Client: The target is UreE, a bacterial urease accessory protein, and I have a 78-residue minibinder for it.

Target sequence: MFELTKRIDSNTQDAVFDTLTLPYELRIRGRLKAVTDNGHDVGLFLDRGPVLRNGDLLRASSGEVFSISAADEPVTTAYIENGLPLARLCYHLGNRHVSLAIGVDADGRHWIRFPPDHVLEELAILLGAQLTHHQAPFDPESGAYAHAGREQSHAHSHEHSHADGHTHAH

Starting binder: GVDLSGLSPEEKRRYRRERGHVRFRVLVEQARAKGLRDQPDIYWWIQENFDLAKYPEYAEDYDLMNDIIDEVYREVTR

Predicted structure:
Amino acid sequence: MFELTKRIDSNTQDAVFDTLTLPYELRIRGRLKAVTDNGHDVGLFLDRGPVLRNGDLLRASSGEVFSISAADEPVTTAYIENGLPLARLCYHLGNRHVSLAIGVDADGRHWIRFPPDHVLEELAILLGAQLTHHQAPFDPESGAYAHAGREQSHAHSHEHSHADGHTHAH
Amino acid sequence: GVDLSGLSPEEKRRYRRERGHVRFRVLVEQARAKGLRDQPDIYWWIQENFDLAKYPEYAEDYDLMNDIIDEVYREVTR
């Protein structure tokens, strides 16, 4: 089994040996057994760090370079007018501590994306979005301090159920 | 099991860390007794021999579990 132990810069000259295609929920984990696109068994054993993104490179303890690919996964994409409609949609979904991807396509259409959820879909329609259910990569927005650490974003999404208001100051 | 409902999130995490340290020390020592030396190999052996389904506190907080295992590993291999 290959042990993938280091995140390396995209400027490496080493050839990519294989690709590991993972959905978002597995790209947030630094320790994971998986099978590569070409059928190699790997174990990710990384220090705590940023979420693995499409195109990220890892080095095995044996020296080989692997690339990360974001898997297509079930998502809802909500297309909405830029400006106040987009801002209001992001605000309302943000109040629910939802992990959201936000983007714009080549035609200039603004969108948000989230894992399929009946309640969120109804809210998005109410706020003026048009929905598409499809398979696509899911790379949600990091919290404002994500480069400083992941713990704050993870803890906030997990603690919403306590119902003691939205403030859990650390 | 102790009921943790009266504790803050930080107090719960500290209690789980202390209890987890005892539990994972046994597992790390068992893995080493079988001849495993490298930290990743010990970690994978623990994952195969630890019933995570019985301990949702670690299934919900991989960082806590990994921190405990790493801390125990460093203590045992000092």

What does the site look like?

Consultant: The target offers a strand surface, including L32, K33, G43 and F45, beside the positively charged R29, R31 and R48. Binder helix 2 lies against the strands, and helix 4 faces the arginines. All structures and changes in binding here are computed, with no measurement to confirm them.

Client: How does the binder fare with Y43W+L64E, in helices 2 and 4?

Consultant: The pair is expected to hurt. W43 rests against target R31 and F45 as Y43 does, while position 64, previously without steady contact, only grazes target R48. The pose shifts, but these contacts don't explain the loss. The starting design remains the current lead.

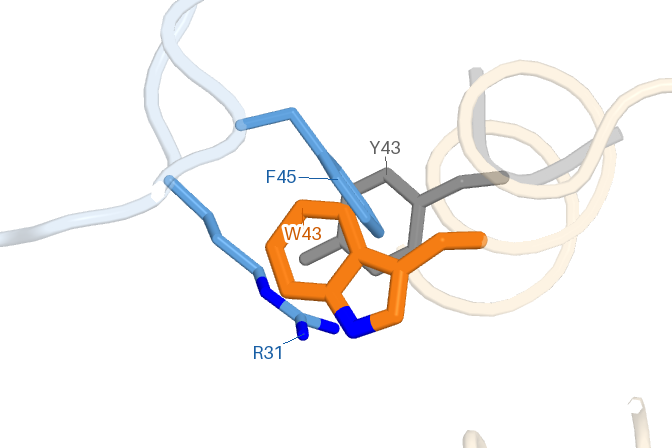
Y43W near target R31 and F45, with the old side chain gray, the new one orange and target residues blue. Each close-up shows one of several predicted models, with close polar atoms joined by dashes; the text goes by what most predictions agree on, which may be fewer bonds.

Client: What about W44Y, in helix 2?

Consultant: It is predicted to stabilize the complex and becomes the current lead. W44 spreads over target M1, R31 to K33 and G43 to F45, and hydrogen-bonds to E3. Y44 covers just L32, K33 and G43 and hydrogen-bonds to the L44 backbone. As the pose shifts, binder Q47 bonds to the target's R31 backbone and binder Y62 reaches target I28. The smaller ring may let both helices seat better.

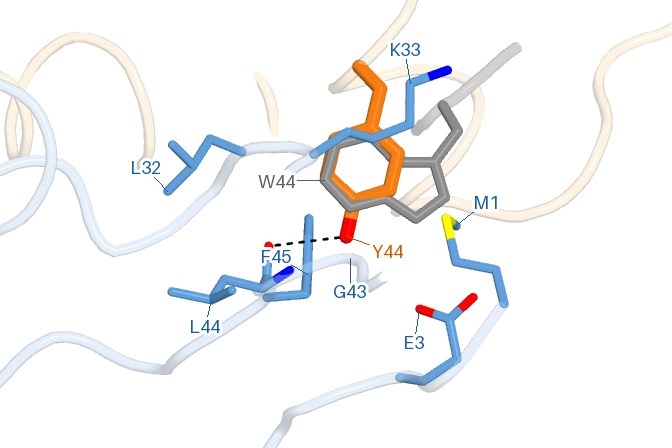
W44Y with target M1, E3, L32, K33, G43, L44 and F45.

Client: And P40L, earlier in that helix?

Consultant: That mutation is expected to hurt badly. P40 lies against target F45, whereas the leucine candidate has no reliable placement. The compact proline may suit both that spot and the start of the helix. We keep P40.

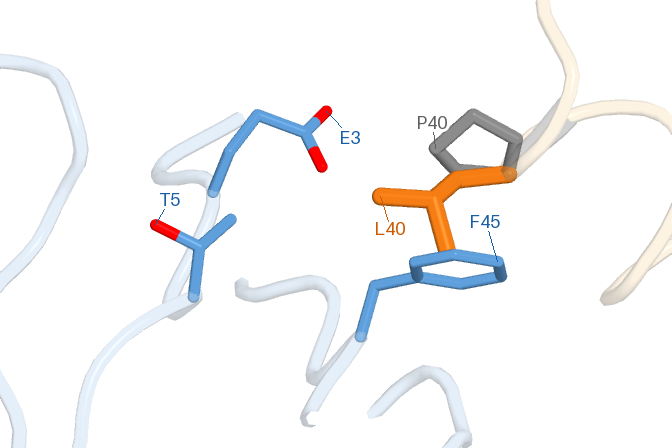
P40L laid onto the earlier pose, with target E3, T5 and F45.

Client: What does N66Y do in helix 4?

Consultant: It is predicted to destabilize the complex greatly, so it is dropped. Y66 touches target R31 as the asparagine does, but the pose moves and binder Y44 also meets R31. A bulky ring may crowd this arginine.

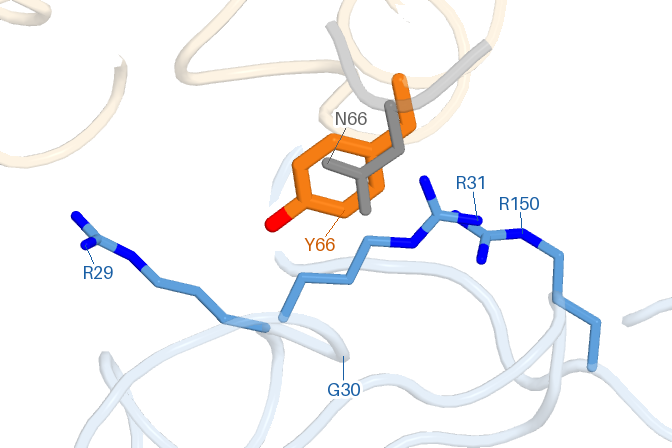
N66Y with target R29, G30, R31 and R150.

Client: And N66D?

Consultant: Predicted stability is about the same. Aspartate keeps the contact with target R31 and adds a salt bridge in a shifted pose. The cost of taking charges out of water may offset their attraction. The current lead stands.

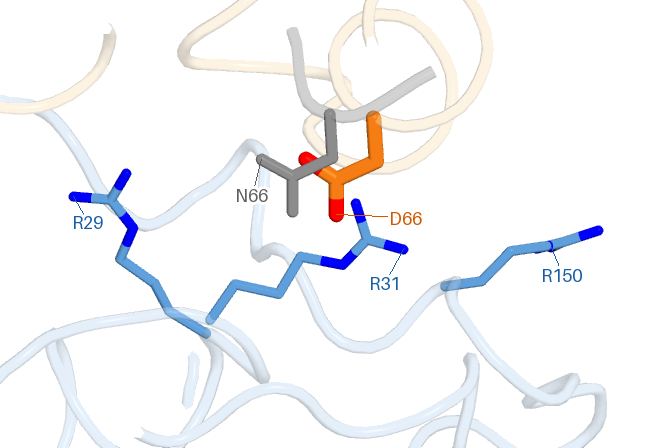
N66D with target R29, R31 and R150.

Client: How about Y44E?

Consultant: Expect it to hurt severely. The tyrosine's packing and backbone hydrogen bond vanish, E44 finds no lasting partner, and the binder sits differently. A flexible acid apparently cannot replace a ring on these strands, so Y44 stays.

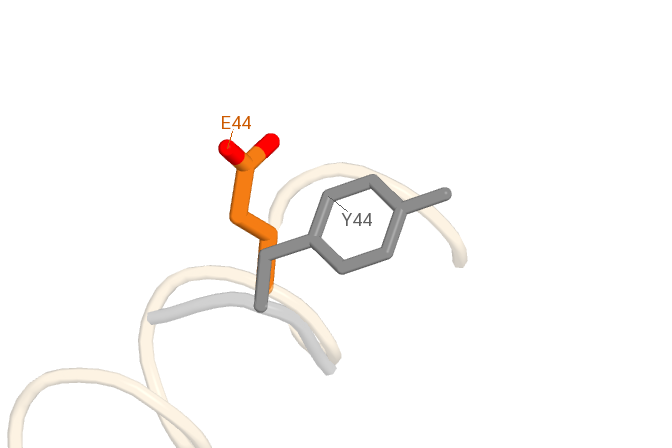
Y44E, with the old binder laid onto the new pose and no target residue near enough to draw.

Client: What happens with Y43E+D70I?

Consultant: A large destabilization is predicted, with no dependable pose. The candidate gives up the ring against target R31 and F45, plus the salt bridge from D70, in helix 4, to R31. Either loss could be responsible, and neither mutation is kept.

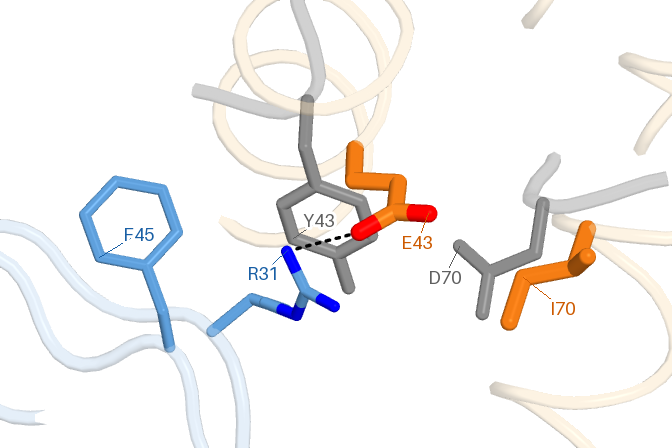
Y43E+D70I with target R31 and F45.

Client: Where does N66E leave us?

Consultant: It is expected to make little difference. Glutamate still touches target R31 and forms a salt bridge with target R150. The pose shifts, and binder D63 gains a backbone hydrogen bond to target R48. Added contacts bring no clear benefit, so we retain N66.

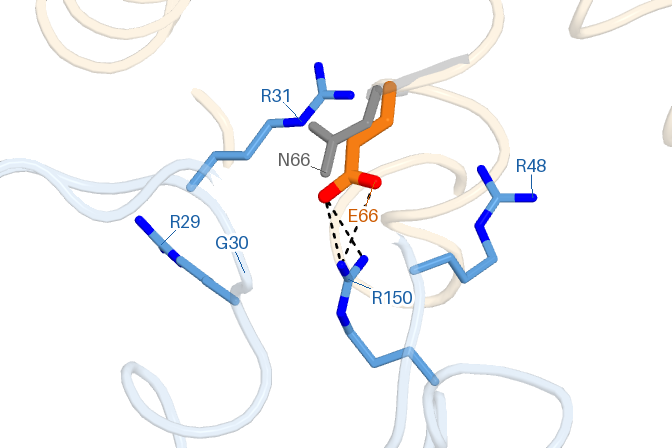
N66E with target R29, G30, R31, R48 and R150.

Client: And Y44A+E48M, both in helix 2?

Consultant: Together they are predicted to destabilize the complex sharply, and we discard them. No trustworthy pose emerges. Alanine removes the ring on the strands, and methionine cannot make E48's salt bridge to target K33. Y44E makes me suspect the missing ring, though this pair cannot settle that.

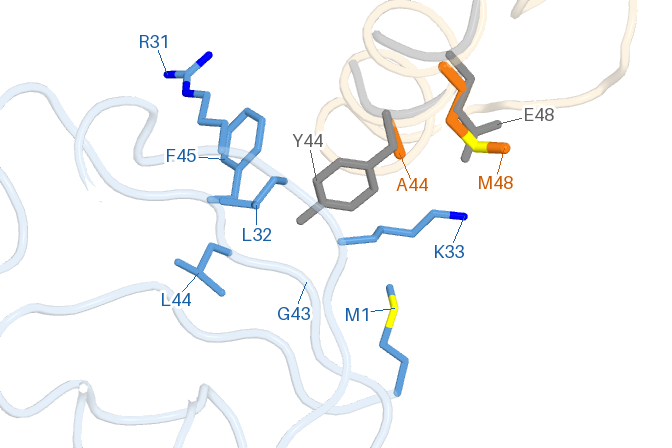
Y44A+E48M laid onto the earlier pose, with target M1, R31 to K33 and G43 to F45.

Client: What about R16Y+E48D?

Consultant: This candidate is expected to help and takes over as the current lead. Position 16, in helix 1, has no steady target contact before or after. The shorter D48 loses the salt bridge to target K33, and the pose shifts. The contacts don't explain the gain, and neither mutation can take the credit alone.

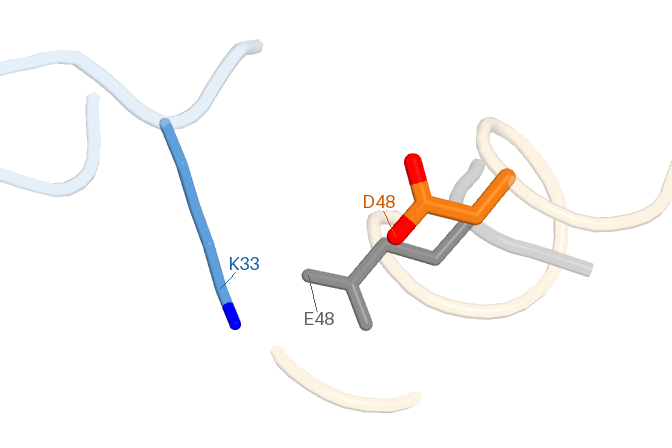
E48D with target K33.

Client: How does Y43H compare?

Consultant: It is predicted to destabilize the complex. Histidine keeps the packing against target R31 and F45 and adds a hydrogen bond to R31. In the shifted pose, binder Y44 gains contacts with target E3 and L44, and binder N66 bonds to the target's R29 backbone. Those gains don't explain the result; perhaps the smaller, more polar ring covers the patch less well. Y43 stays.

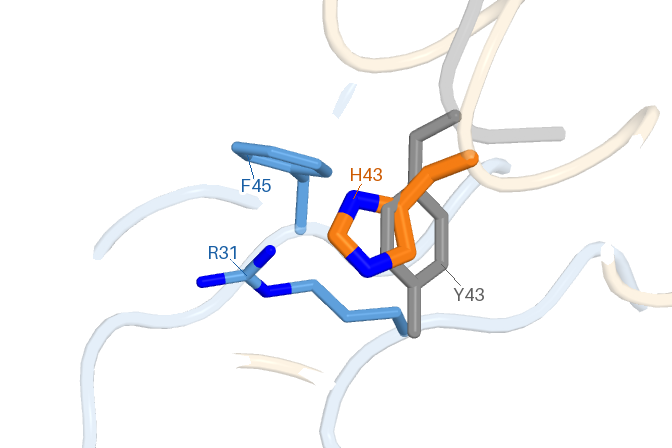
Y43H with target R31 and F45.

Client: And P40K+N66R?

Consultant: They are expected to hurt considerably and are set aside. K40 keeps proline's contact with target F45 and adds a salt bridge to target E3. R66 still touches target R31 but brings positive charge close to R31 and R48, and the pose shifts. Repulsion is a plausible cause, as is losing the proline.

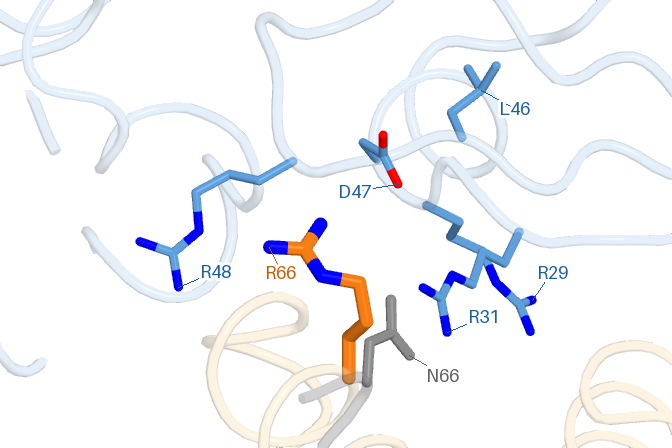
N66R with target R29, R31, L46, D47 and R48.

Client: What does R14A do in helix 1?

Consultant: Essentially no change in stability is predicted. Neither side chain steadily touches the target, although the pose moves and binder Q47 meets target L32. The current lead is unchanged.

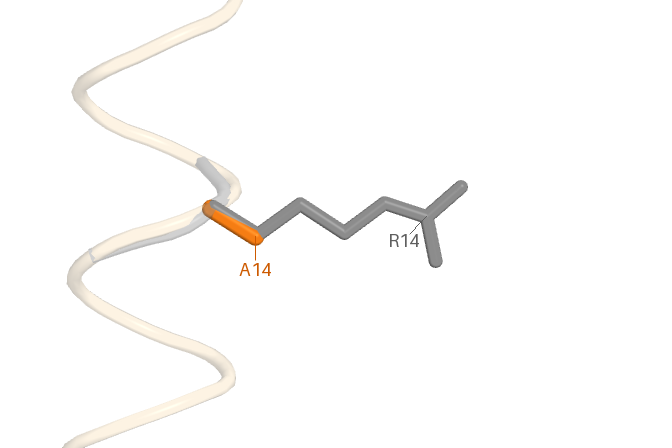
R14A, with the old binder laid onto the new pose and no target residue near enough to draw.

Client: How about Y43F+N66L?

Consultant: This combination is expected to hurt, so it isn't carried forward. F43 preserves the packing on target R31 and F45, L66 touches target R48 as well as R31, and binder Y44 reaches target L44. However, binder Y62 loses its contact with target I28 and its hydrogen bond to R29, and binder D63 stops packing against R48. Leucine may disturb its helix 4 neighbors, but the missing hydroxyl at 43 could also matter.

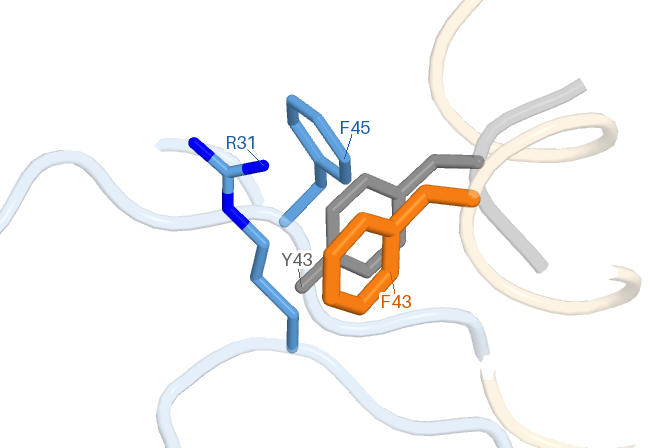
Y43F with target R31 and F45.

Client: And Y43W+Y44K?

Consultant: The complex is predicted to be greatly destabilized, with no convincing pose. One mutation enlarges the ring facing target R31 and F45; the other replaces the ring on the strands with a positive chain where target K33 lies. The latter fits the pattern at 44, though the effects aren't separated. Both tyrosines stay.

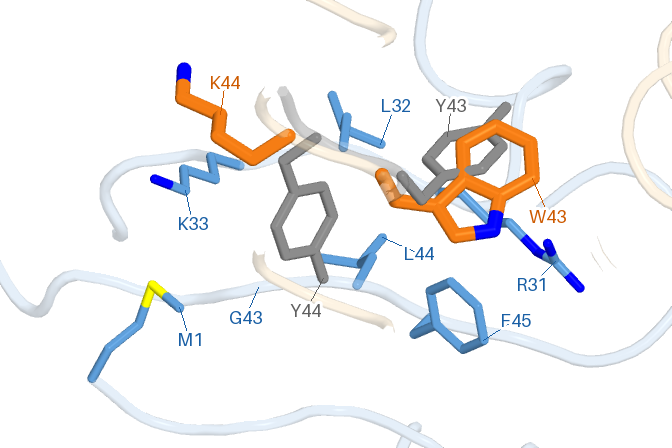
Y43W+Y44K laid onto the earlier pose, with target M1, R31 to K33 and G43 to F45.

Client: What comes of A59F+D63S, in helices 3 and 4?

Consultant: They are expected to hurt a great deal, and the binder's placement becomes uncertain. A59 has no steady target contact, but in the current lead D63 nestles against target R48 and R150 and forms salt bridges with them. Neutral serine cannot supply that charge, and phenylalanine's bulk may contribute too. We keep neither.

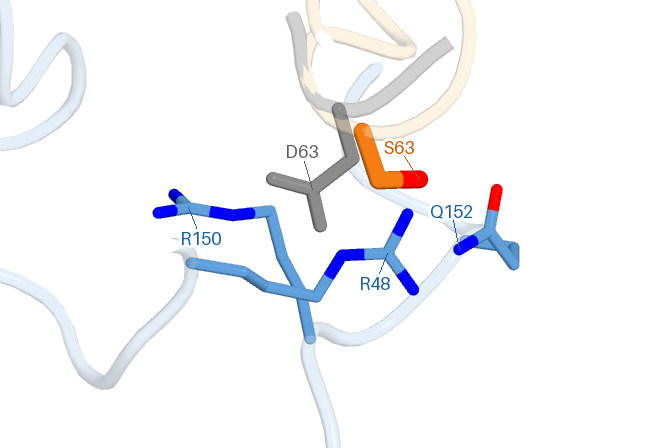
D63S laid onto the earlier pose, with target R48, R150 and Q152.

Client: And Y44F?

Consultant: Destabilization is predicted. F44 still covers target L32, K33 and G43 and adds M1, but cannot hydrogen-bond to the L44 backbone. The pose shifts: binder Q47 loses its bond to the target's R31 backbone, and binder Y62 loses its I28 contact and R29 hydrogen bond. Binder D48 pairs with target K33, while binder D41 approaches the similarly charged target E3. Tyrosine's hydroxyl seems to hold the wider interface in position, so Y44 stays.

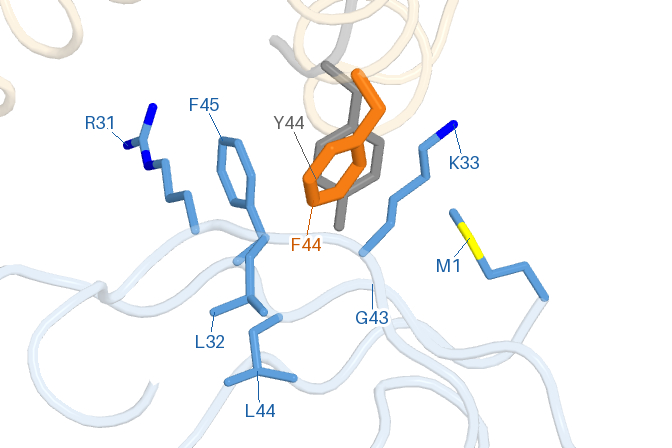
Y44F with target M1, R31 to K33 and G43 to F45.

Client: Which design is best overall?

Consultant: The one carrying R16Y+W44Y+E48D. It is predicted to form a far more stable complex than the start, with a confidently modelled interface.

Final binder: GVDLSGLSPEEKRRYYRERGHVRFRVLVEQARAKGLRDQPDIYYWIQDNFDLAKYPEYAEDYDLMNDIIDEVYREVTR

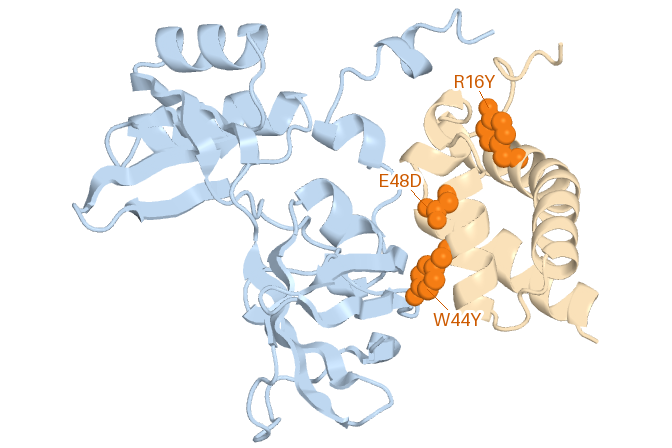
The whole final complex, with the target pale blue, the binder pale orange and side chains that differ from the start as orange spheres.

Client: So what does this target want from a binder?

Consultant: On binder helix 2, the predictions favor tyrosine at 44, with its ring on the strands and a hydrogen bond to the target's L44 backbone. They also favor proline at 40 against target F45 and tyrosine at 43 against R31 and F45. Binder Q39 and Q47 add contacts, though their roles are untested.

On helix 4, the favored design sets Y62 against target I28 and R29, and acids against the target's arginines: D63 with R48 and R150, D67 with R48, and D70 with R31. That rests on contacts and paired mutations only. Binder position 66 accepts asparagine or an acid equally well.

The predictions argue against losing the ring or hydroxyl at 44, replacing P40, or putting a bulky ring at 66, and less directly against positive charge near the arginines. An extra salt bridge or hydrogen bond is not enough by itself: the way both helices sit appears to matter more.